Target, a helix-turn-helix transcriptional regulator from Lactobacillales: MTDNTLISRIINLRESKDWSQAELGRRLGVEKSVMNKIENGTRKVSTDELAKLSKIFNVSSDYLLNGDDGYKREWDNSFEEVNDKLRVVAAHIDDDATEEDLEDILRYIEYRKNNPLKKKK

Starting binder, a nanobody: QVQLQESGGGVVGPGGSLRLACAFSGRTFSDYDMAWFRQTPGEERDFVAAIDAGGIITSYGDFVEGRFTITRDNAKNTVNLQMNFLKPEDTADYYCAASLRVGGTPTGLYWGQGTQVTVSS

In silico complex, binder last:
């Protein structure tokens, strides 16, 4: 009945990392008992929690919601979105910048979004 | 720098099998989602298969119909494509691809040089 569900994918991802429910709960910001209720289906995953799970497991929300079809779409569509983002960044960088330089810049941007600099002004 | 080197292509009769390999170097392989694409002259690349960095999420192009299996070995920095029950329609250049994902978002795309698979009738 619950095959290829959001819950089953969350459980599989947690187990693939050899994490306890308590460990995932800590990362998600919920108590172990709440994580247990999520995994047994008695408590819903919120939209905020879905976004955190996407970052925690480093997978898209489309995969979490839609499974293998969501992952396939990422390869079809995400290449175009990534290429568009790289084109925008390349417009601001010298023509000798490598794809690896651009990748490092994008990785740093994502890191900074999650670790903002101290506010000033 | 990310470098991808395909091997294992060749000529095989219909119904035969081939095992493609892609060696990854230059960066931390376990951070990258990996994929195979194929291309015939004058056409766009077709998605064949993908596997996530953790090795637990896979997806396949519709034409694969259960005939191919993607695997990865993070200790050896390789991804493989086992191709069974090959048809003349599978004749193409097969390309390994790598994509770095940060916070659930793909940030880069690298391609190998390709390896030719020919299924002669």
């Amino acid at each position: 009945m619950t095959d290829n569900t959001l819950i089953s994918r969350i459980i599989n991802l947690r187990e693939s990392k050899d994490w306890s429910q308590a460990e995932l709960g800590r990362r998600l910001g919920v108590e172990k008992s709440v994580m247990n209720k999520i995994e047994n289906g008695t408590r819903k995953v919120s939209t905020d929690e879905l976004a955190k799970l996407s970052k925690i497991f480093n997978v898209s929300s489309d995969y979490l919601l839609n499974g293998d079809d969501g992952y396939k779409r990422e390869w079809d569509n995400s290449f175009e979105e990534v290429n568009d983002k790289l084109r925008v960044v390349a417009a601001h960088i010298d023509d000798d910048a490598t794809e690896e330089d651009l990748e490092d810049i994008l990785r740093y941007i994502e890191y900074r979004k999650n670790n903002p600099l101290k506010k000033k002004k | 720098q990310v470098q991808l080197q395909e091997s294992g292509g060749g000529v095989v009769g219909p119904g035969g099998s081939l095992r493609l390999a892609c060696a990854f170097s230059g960066r931390t392989f376990s951070d990258y989602d990996m994929a195979w694409f194929r291309q015939t002259p004058g056409e766009e690349r077709d998605f064949v298969a993908a596997i996530d960095a953790g090795g637990i999420i896979t997806s396949y192009g519709d034409f694969v119909e259960g005939r191919f299996t993607i695997t990865r070995d993070n200790a050896k920095n390789t991804v493989n494509l086992q191709m069974n029950f090959l048809k003349p329609e599978d004749t193409a250049d097969y390309y390994c691809a790598a994509s770095l994902r940060v916070g659930g978002t793909p940030t880069g795309l690298y391609w190998g040089q390709g390896t030719q698979v020919t299924v002669s009738s």

The site is mostly helical. Target Y71 and W75 meet the binder's CDR1, CDR2 and framework, while CDR3 reaches target W75, E74 and loop residue N58. Numbering is sequential along each chain, without an antibody scheme. All structures and binding changes here are computed predictions, not observations.

Each round tests swaps in the binder against the parent sequence, the best design so far.

## Round 1

Q: Binder A35 rests on target W75, and binder I57 on target V59, Y63 and Y71. What do A35S and I57V do?

A: They are predicted to weaken binding greatly, leaving no reliable pose. A more polar serine and a shorter valine probably cover these hydrophobic surfaces less well.

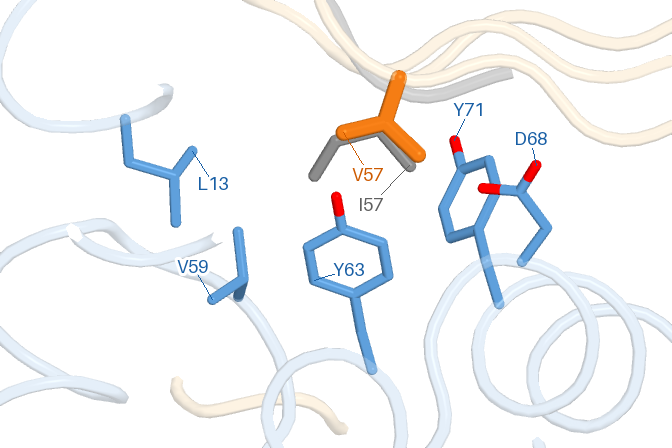
I57V on the parent's pose near target V59, Y63 and Y71, with the old side chain gray, the new orange and the target blue. Throughout, dashed lines are the polar contacts of just the one model drawn; the text counts only contacts that most of the models share.

## Round 2

Q: Binder R101 hydrogen-bonds to target N58 through its backbone and salt-bridges to target E74, while binder T105 has no steady contact. How do R101D and T105V fare?

A: Computed binding drops steeply, and the binder's placement becomes uncertain. Aspartate would likely repel E74 where arginine attracts it.

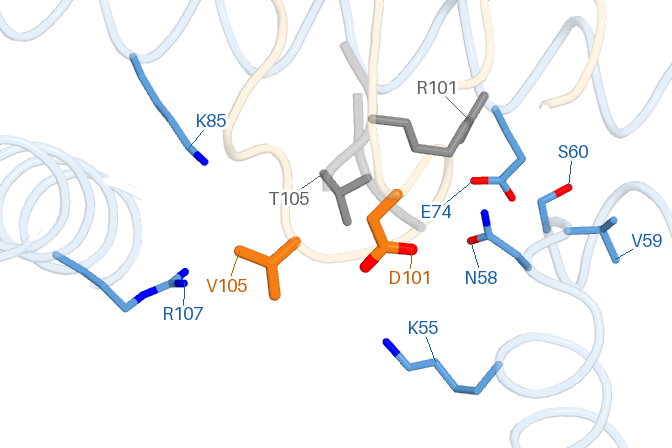
R101D and T105V with target N58 and E74.

## Round 3

Q: Neither T105 nor P106 in the binder touches the target steadily. What follows from T105D and P106K?

A: The modelled interface improves, and this becomes the parent sequence. K106 packs on target E74 and W75 and hydrogen-bonds to the E74 backbone, while D105 stays free. Lysine's reach may outweigh a new like-charge approach between binder D33 and target E74.

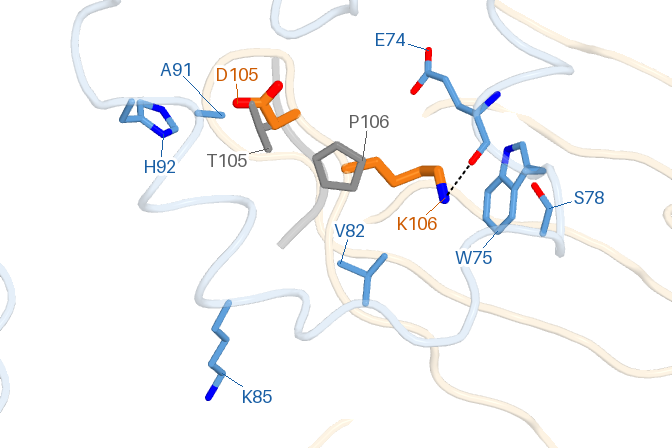
P106K and T105D with target E74 and W75.

## Round 4

Q: Binder K106 now holds target E74 and W75, and binder T107 grazes target K85. What about K106P with T107S?

A: The pair is predicted to bind far worse, with no dependable pose. Losing lysine's hydrogen bond may matter in this loop, but serine's share is unknown.

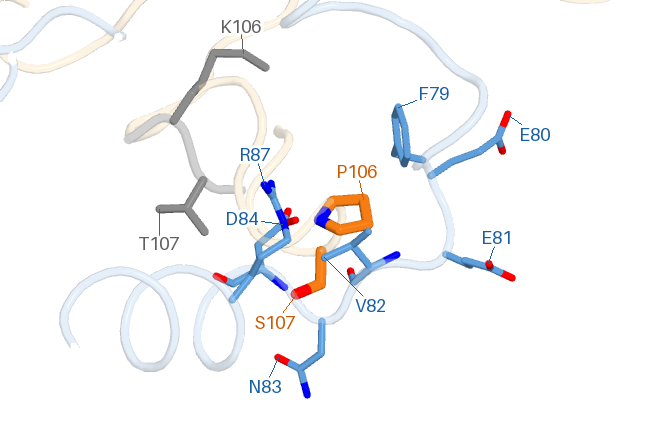
K106P and T107S on the parent's pose near target E81 and V82.

## Round 5

Q: Binder S59 lies against target Y71 and K72, and the backbone of binder G103 bonds to target N58. What do S59N and G103R bring?

A: They are predicted to destabilize the complex severely, and no clear arrangement emerges. Both add bulk, possibly crowding close contacts.

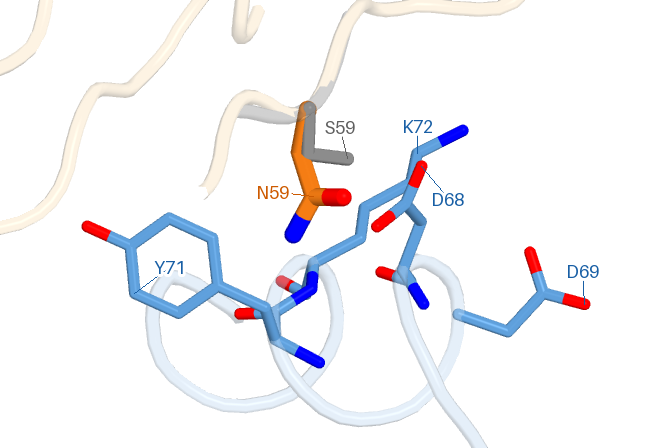
S59N on the parent's pose near target D68, Y71 and K72.

## Round 6

Q: Binder T107 and L109 only brush target K85 and W75, respectively. How do T107P and L109Y compare?

A: The modelled interface deteriorates sharply. Y109 packs on target W75 and bonds to the E74 and W75 backbone, but P107 is unengaged, the binder shifts and its K106 loses the E74 hydrogen bond. The new contacts apparently fail to repay the rearrangement.

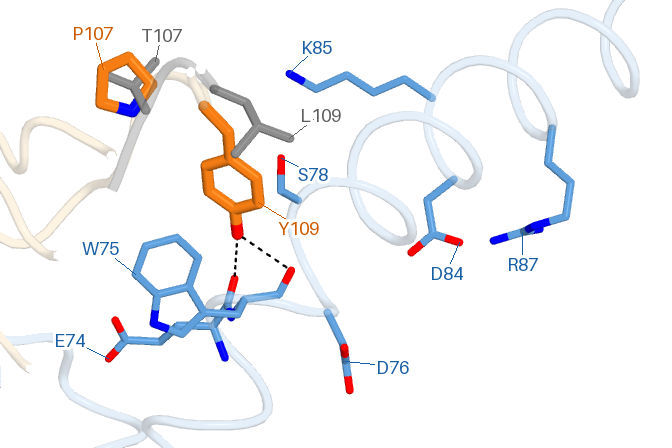
L109Y and T107P with target E74, W75 and K85.

## Round 7

Q: Binder A50 sits against target Y71 and W75, while binder G108 lacks a steady partner. What happens with A50T and G108Y?

A: Computed binding goes far down, without a trustworthy pose. Branched threonine may crowd the rings, or tyrosine may restrict the loop.

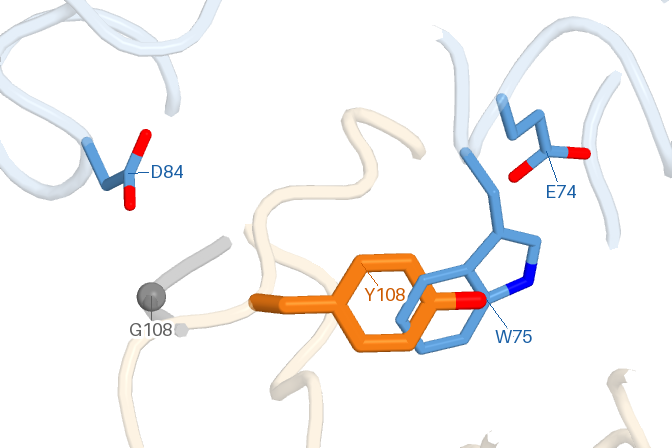
G108Y on the parent's pose near target E74 and W75.

## Round 8

Q: Binder S59 touches target Y71 and K72, binder T107 skims target K85, and binder G108 is free. What of S59N, T107S and G108S?

A: This variant is predicted to bind much worse. In a shifted pose, N59 bonds to the target D68 backbone and keeps Y71 but leaves K72. S107 grazes target E81, S108 stays free and binder L109 gains target W75. These contacts do not explain the loss.

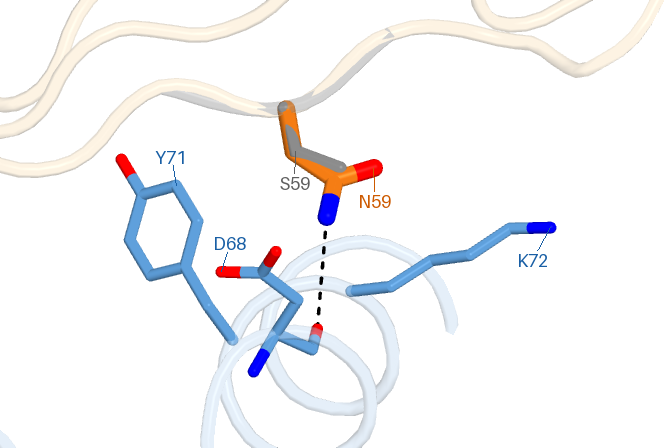
S59N near target D68, Y71 and K72, with the parent laid onto the new pose.

## Round 9

Q: Binder G104 bonds through its backbone to target N58, K106 holds target E74 and W75, and T107 brushes target K85. What do G104I, K106Y and T107K do?

A: They are predicted to weaken binding drastically. The binder moves, none of the new residues makes steady contact, and binder R101 loses its backbone bond to target N58. Isoleucine may disfavor a turn that glycine permits.

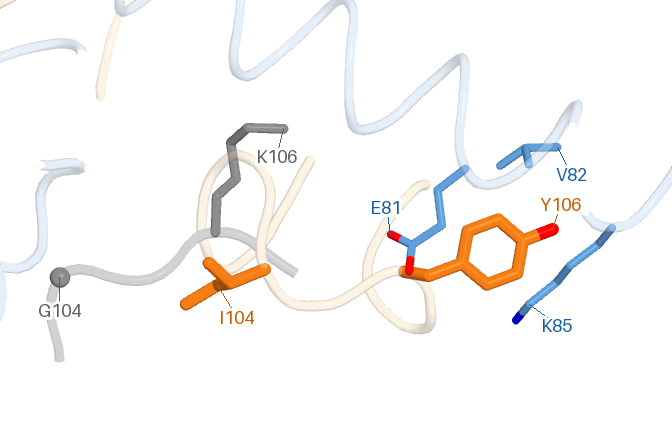
K106Y and G104I near target E81, V82 and K85, with the parent laid onto the new pose.

## Round 10

Q: Binder A35 touches target W75, and binder R101 engages target N58 and E74. How do A35I and R101K fare?

A: The modelled interface deteriorates greatly, with no settled pose. Isoleucine may be too large beside W75, and lysine keeps arginine's charge but not its hydrogen-bonding geometry.

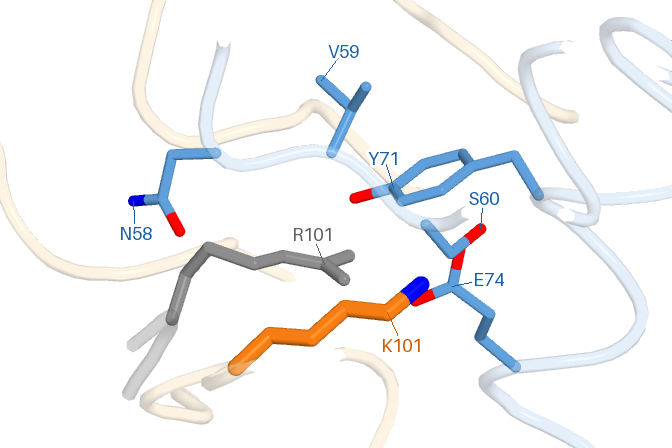
R101K on the parent's pose near target N58 and E74.

## Round 11

Q: Binder K106 contacts target E74 and W75, while binder G108 has no steady contact. What comes of K106Y and G108R?

A: Computed binding falls a long way. Y106 packs on both target residues and hydrogen-bonds to W75, while R108 finds no partner. The lost E74 backbone bond and a shifted pose may be responsible.

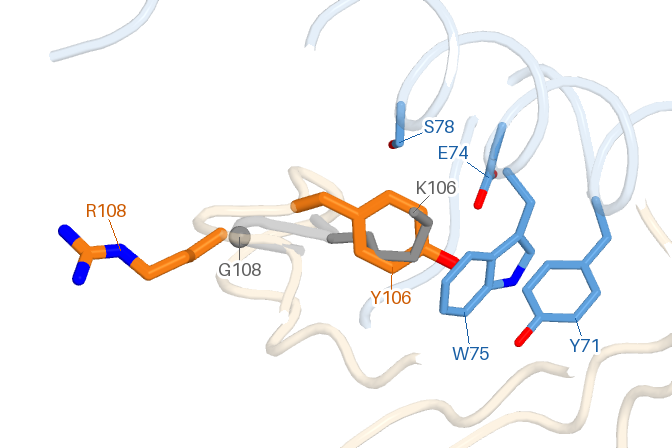
K106Y and G108R near target E74 and W75, with the parent laid onto the new pose.

## Round 12

Q: Binder D52 packs on target Y71 and bonds to it through its backbone. Binder I57 covers target V59, Y63 and Y71. What do D52S and I57T change?

A: They are predicted to destabilize the complex greatly. S52 keeps its contacts, while T57 hydrogen-bonds to target Y63 but leaves V59. The pose shifts, parting binder F47 from target K72. This patch probably prefers isoleucine's larger nonpolar surface.

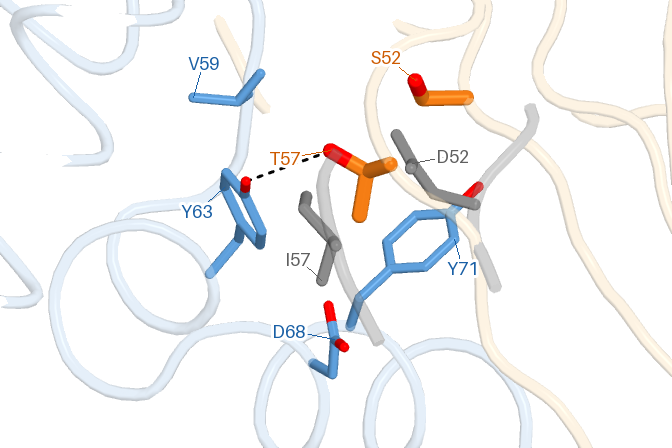
I57T and D52S with target V59, Y63 and Y71.

## Round 13

Q: Binder S59 adjoins target Y71 and K72, and binder G103 bonds to target N58. What about S59W and G103T?

A: The pair is predicted to bind far worse and cannot be placed reliably. As in round 5, crowding at either position is plausible.

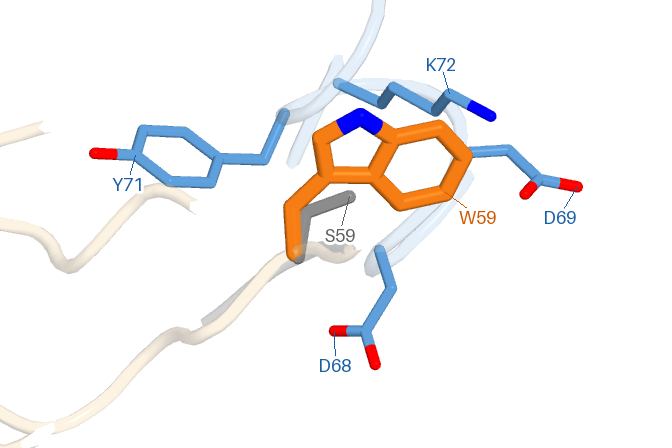
S59W on the parent's pose near target D68, Y71 and K72.

## Round 14

Q: Binder S99 packs on target W75, and binder D105 has no steady partner. What do S99M and D105T yield?

A: Computed binding goes up, giving a new parent sequence. M99 packs on target E74 and W75, and T105 grazes target E110 and K113. Binder S59 and Y60 gain hydrogen bonds to target D68 and K72, though other contacts lapse. Methionine's flexible, nonpolar chain plausibly suits the tryptophan, and removing an acid may also help.

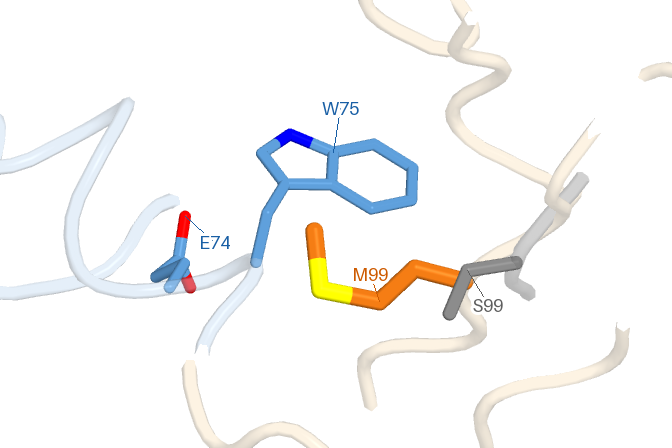
S99M with target E74 and W75.

## Round 15

Q: Binder S59 now bonds to target D68 and packs on Y71, while binder G108 remains free. How do S59E and G108R fare?

A: They are predicted to weaken binding substantially. E59 salt-bridges to target K72 but sits near the acidic D68, and R108 packs on target E99. Repulsion replacing a hydrogen bond may outweigh these gains.

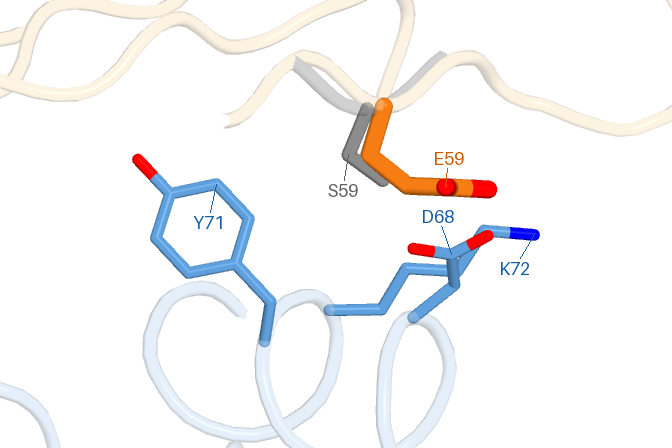
S59E with target D68, Y71 and K72.

## Round 16

Q: Binder D33 bonds to target Y71 and packs on Y71 and W75. Binder A98 grazes target W75, and binder K106 bonds to the target E74 backbone. What follows from D33E, A98V and K106G?

A: The modelled interface deteriorates severely, leaving the pose unresolved. Added bulk near the rings or a looser CDR3 could be responsible.

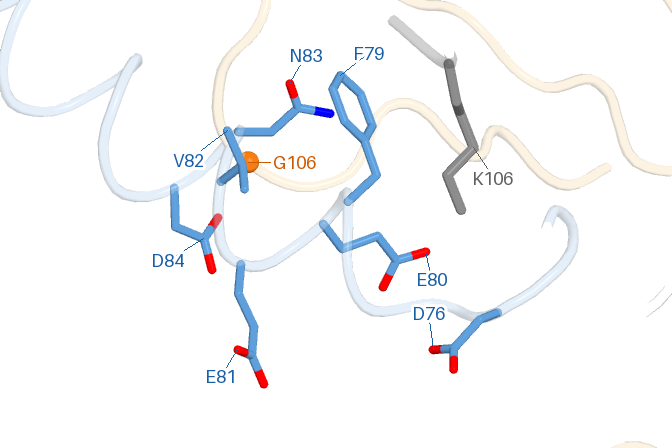
K106G on the parent's pose near target E81 and V82.

## Round 17

Q: Binder R101 engages target N58, V59 and E74, and binder G103 bonds to N58. What do R101Q and G103D do?

A: The variant is predicted to bind much worse. Both backbones still bond to target N58, and D103 packs on target K55, but neutral Q101 loses the E74 salt bridge and V59 packing, a likely cost. Binder D62 also loses its salt bridge to target K72.

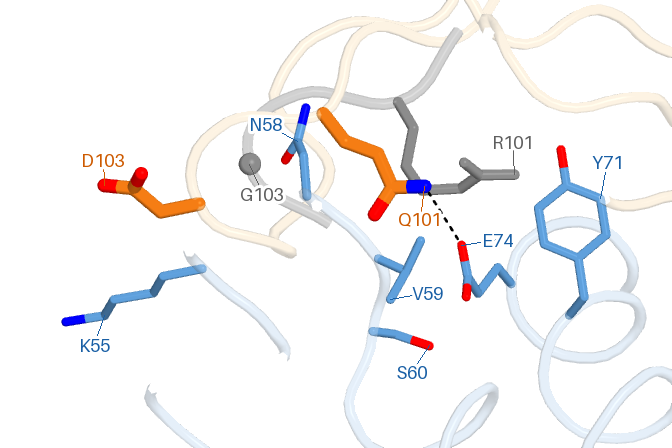
R101Q and G103D with target K55, N58, V59 and E74.

## Round 18

Q: Binder D31 is free, binder V102 brushes target N58 and E110, and binder K106 bonds to the target E74 backbone. What results from D31E, V102I and K106P?

A: They are predicted to strengthen binding and are carried forward. I102 packs on target R107 and E110. P106 packs on target E74, S78 and E81, with a backbone bond to K85. E31 stays free, while binder R27 gains a salt bridge to target D104. Broader packing probably helps, and the contrast with round 4 suggests that proline's effect depends on the surrounding sequence.

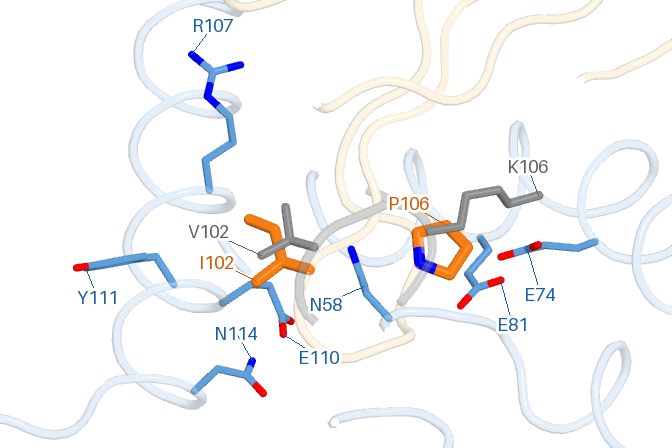
K106P and V102I with target E74, E81, R107 and E110.

## What the predictions favor

The best design is that of round 18: QVQLQESGGGVVGPGGSLRLACAFSGRTFSEYDMAWFRQTPGEERDFVAAIDAGGIITSYGDFVEGRFTITRDNAKNTVNLQMNFLKPEDTADYYCAAMLRIGGTPTGLYWGQGTQVTVSS

It is predicted to bind far better than the start, with a confidently modelled interface. Positions 105 and 106 have reverted, so the net swaps are D31E, S99M and V102I.

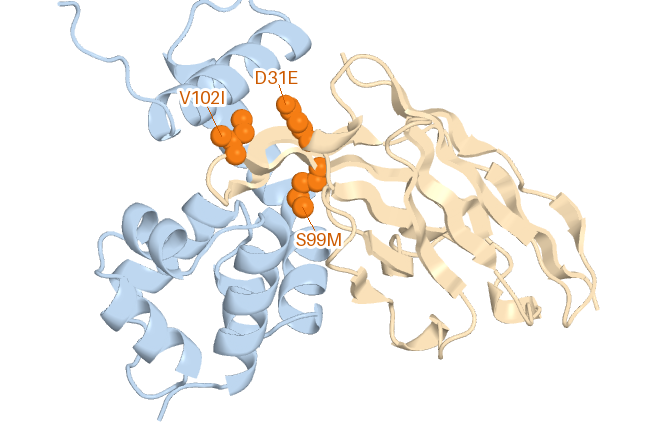
The final complex, target pale blue and binder pale orange, with changed side chains as orange spheres.

No swap is tested alone, so individual preferences remain inferences. Around target Y71 and W75, the predictions favor small binder A35 and A50, aromatic F37 and F47, hydrophobic I57 and M99, and hydrogen bonding from D33. Target D68 appears to suit a small, neutral hydrogen-bond donor, binder S59.

Target N58 and E74 favor binder R101 for its charge and reach, with G103 and G104 supplying backbone bonds. Nonpolar binder I102 and P106 extend the packing toward target R107, E110 and E81.

The predictions argue against acids facing target D68 or E74, smaller or more polar residues at binder position 57, extra bulk at binder positions 35, 50 and 59, and replacing CDR3 glycines 103, 104 and 108.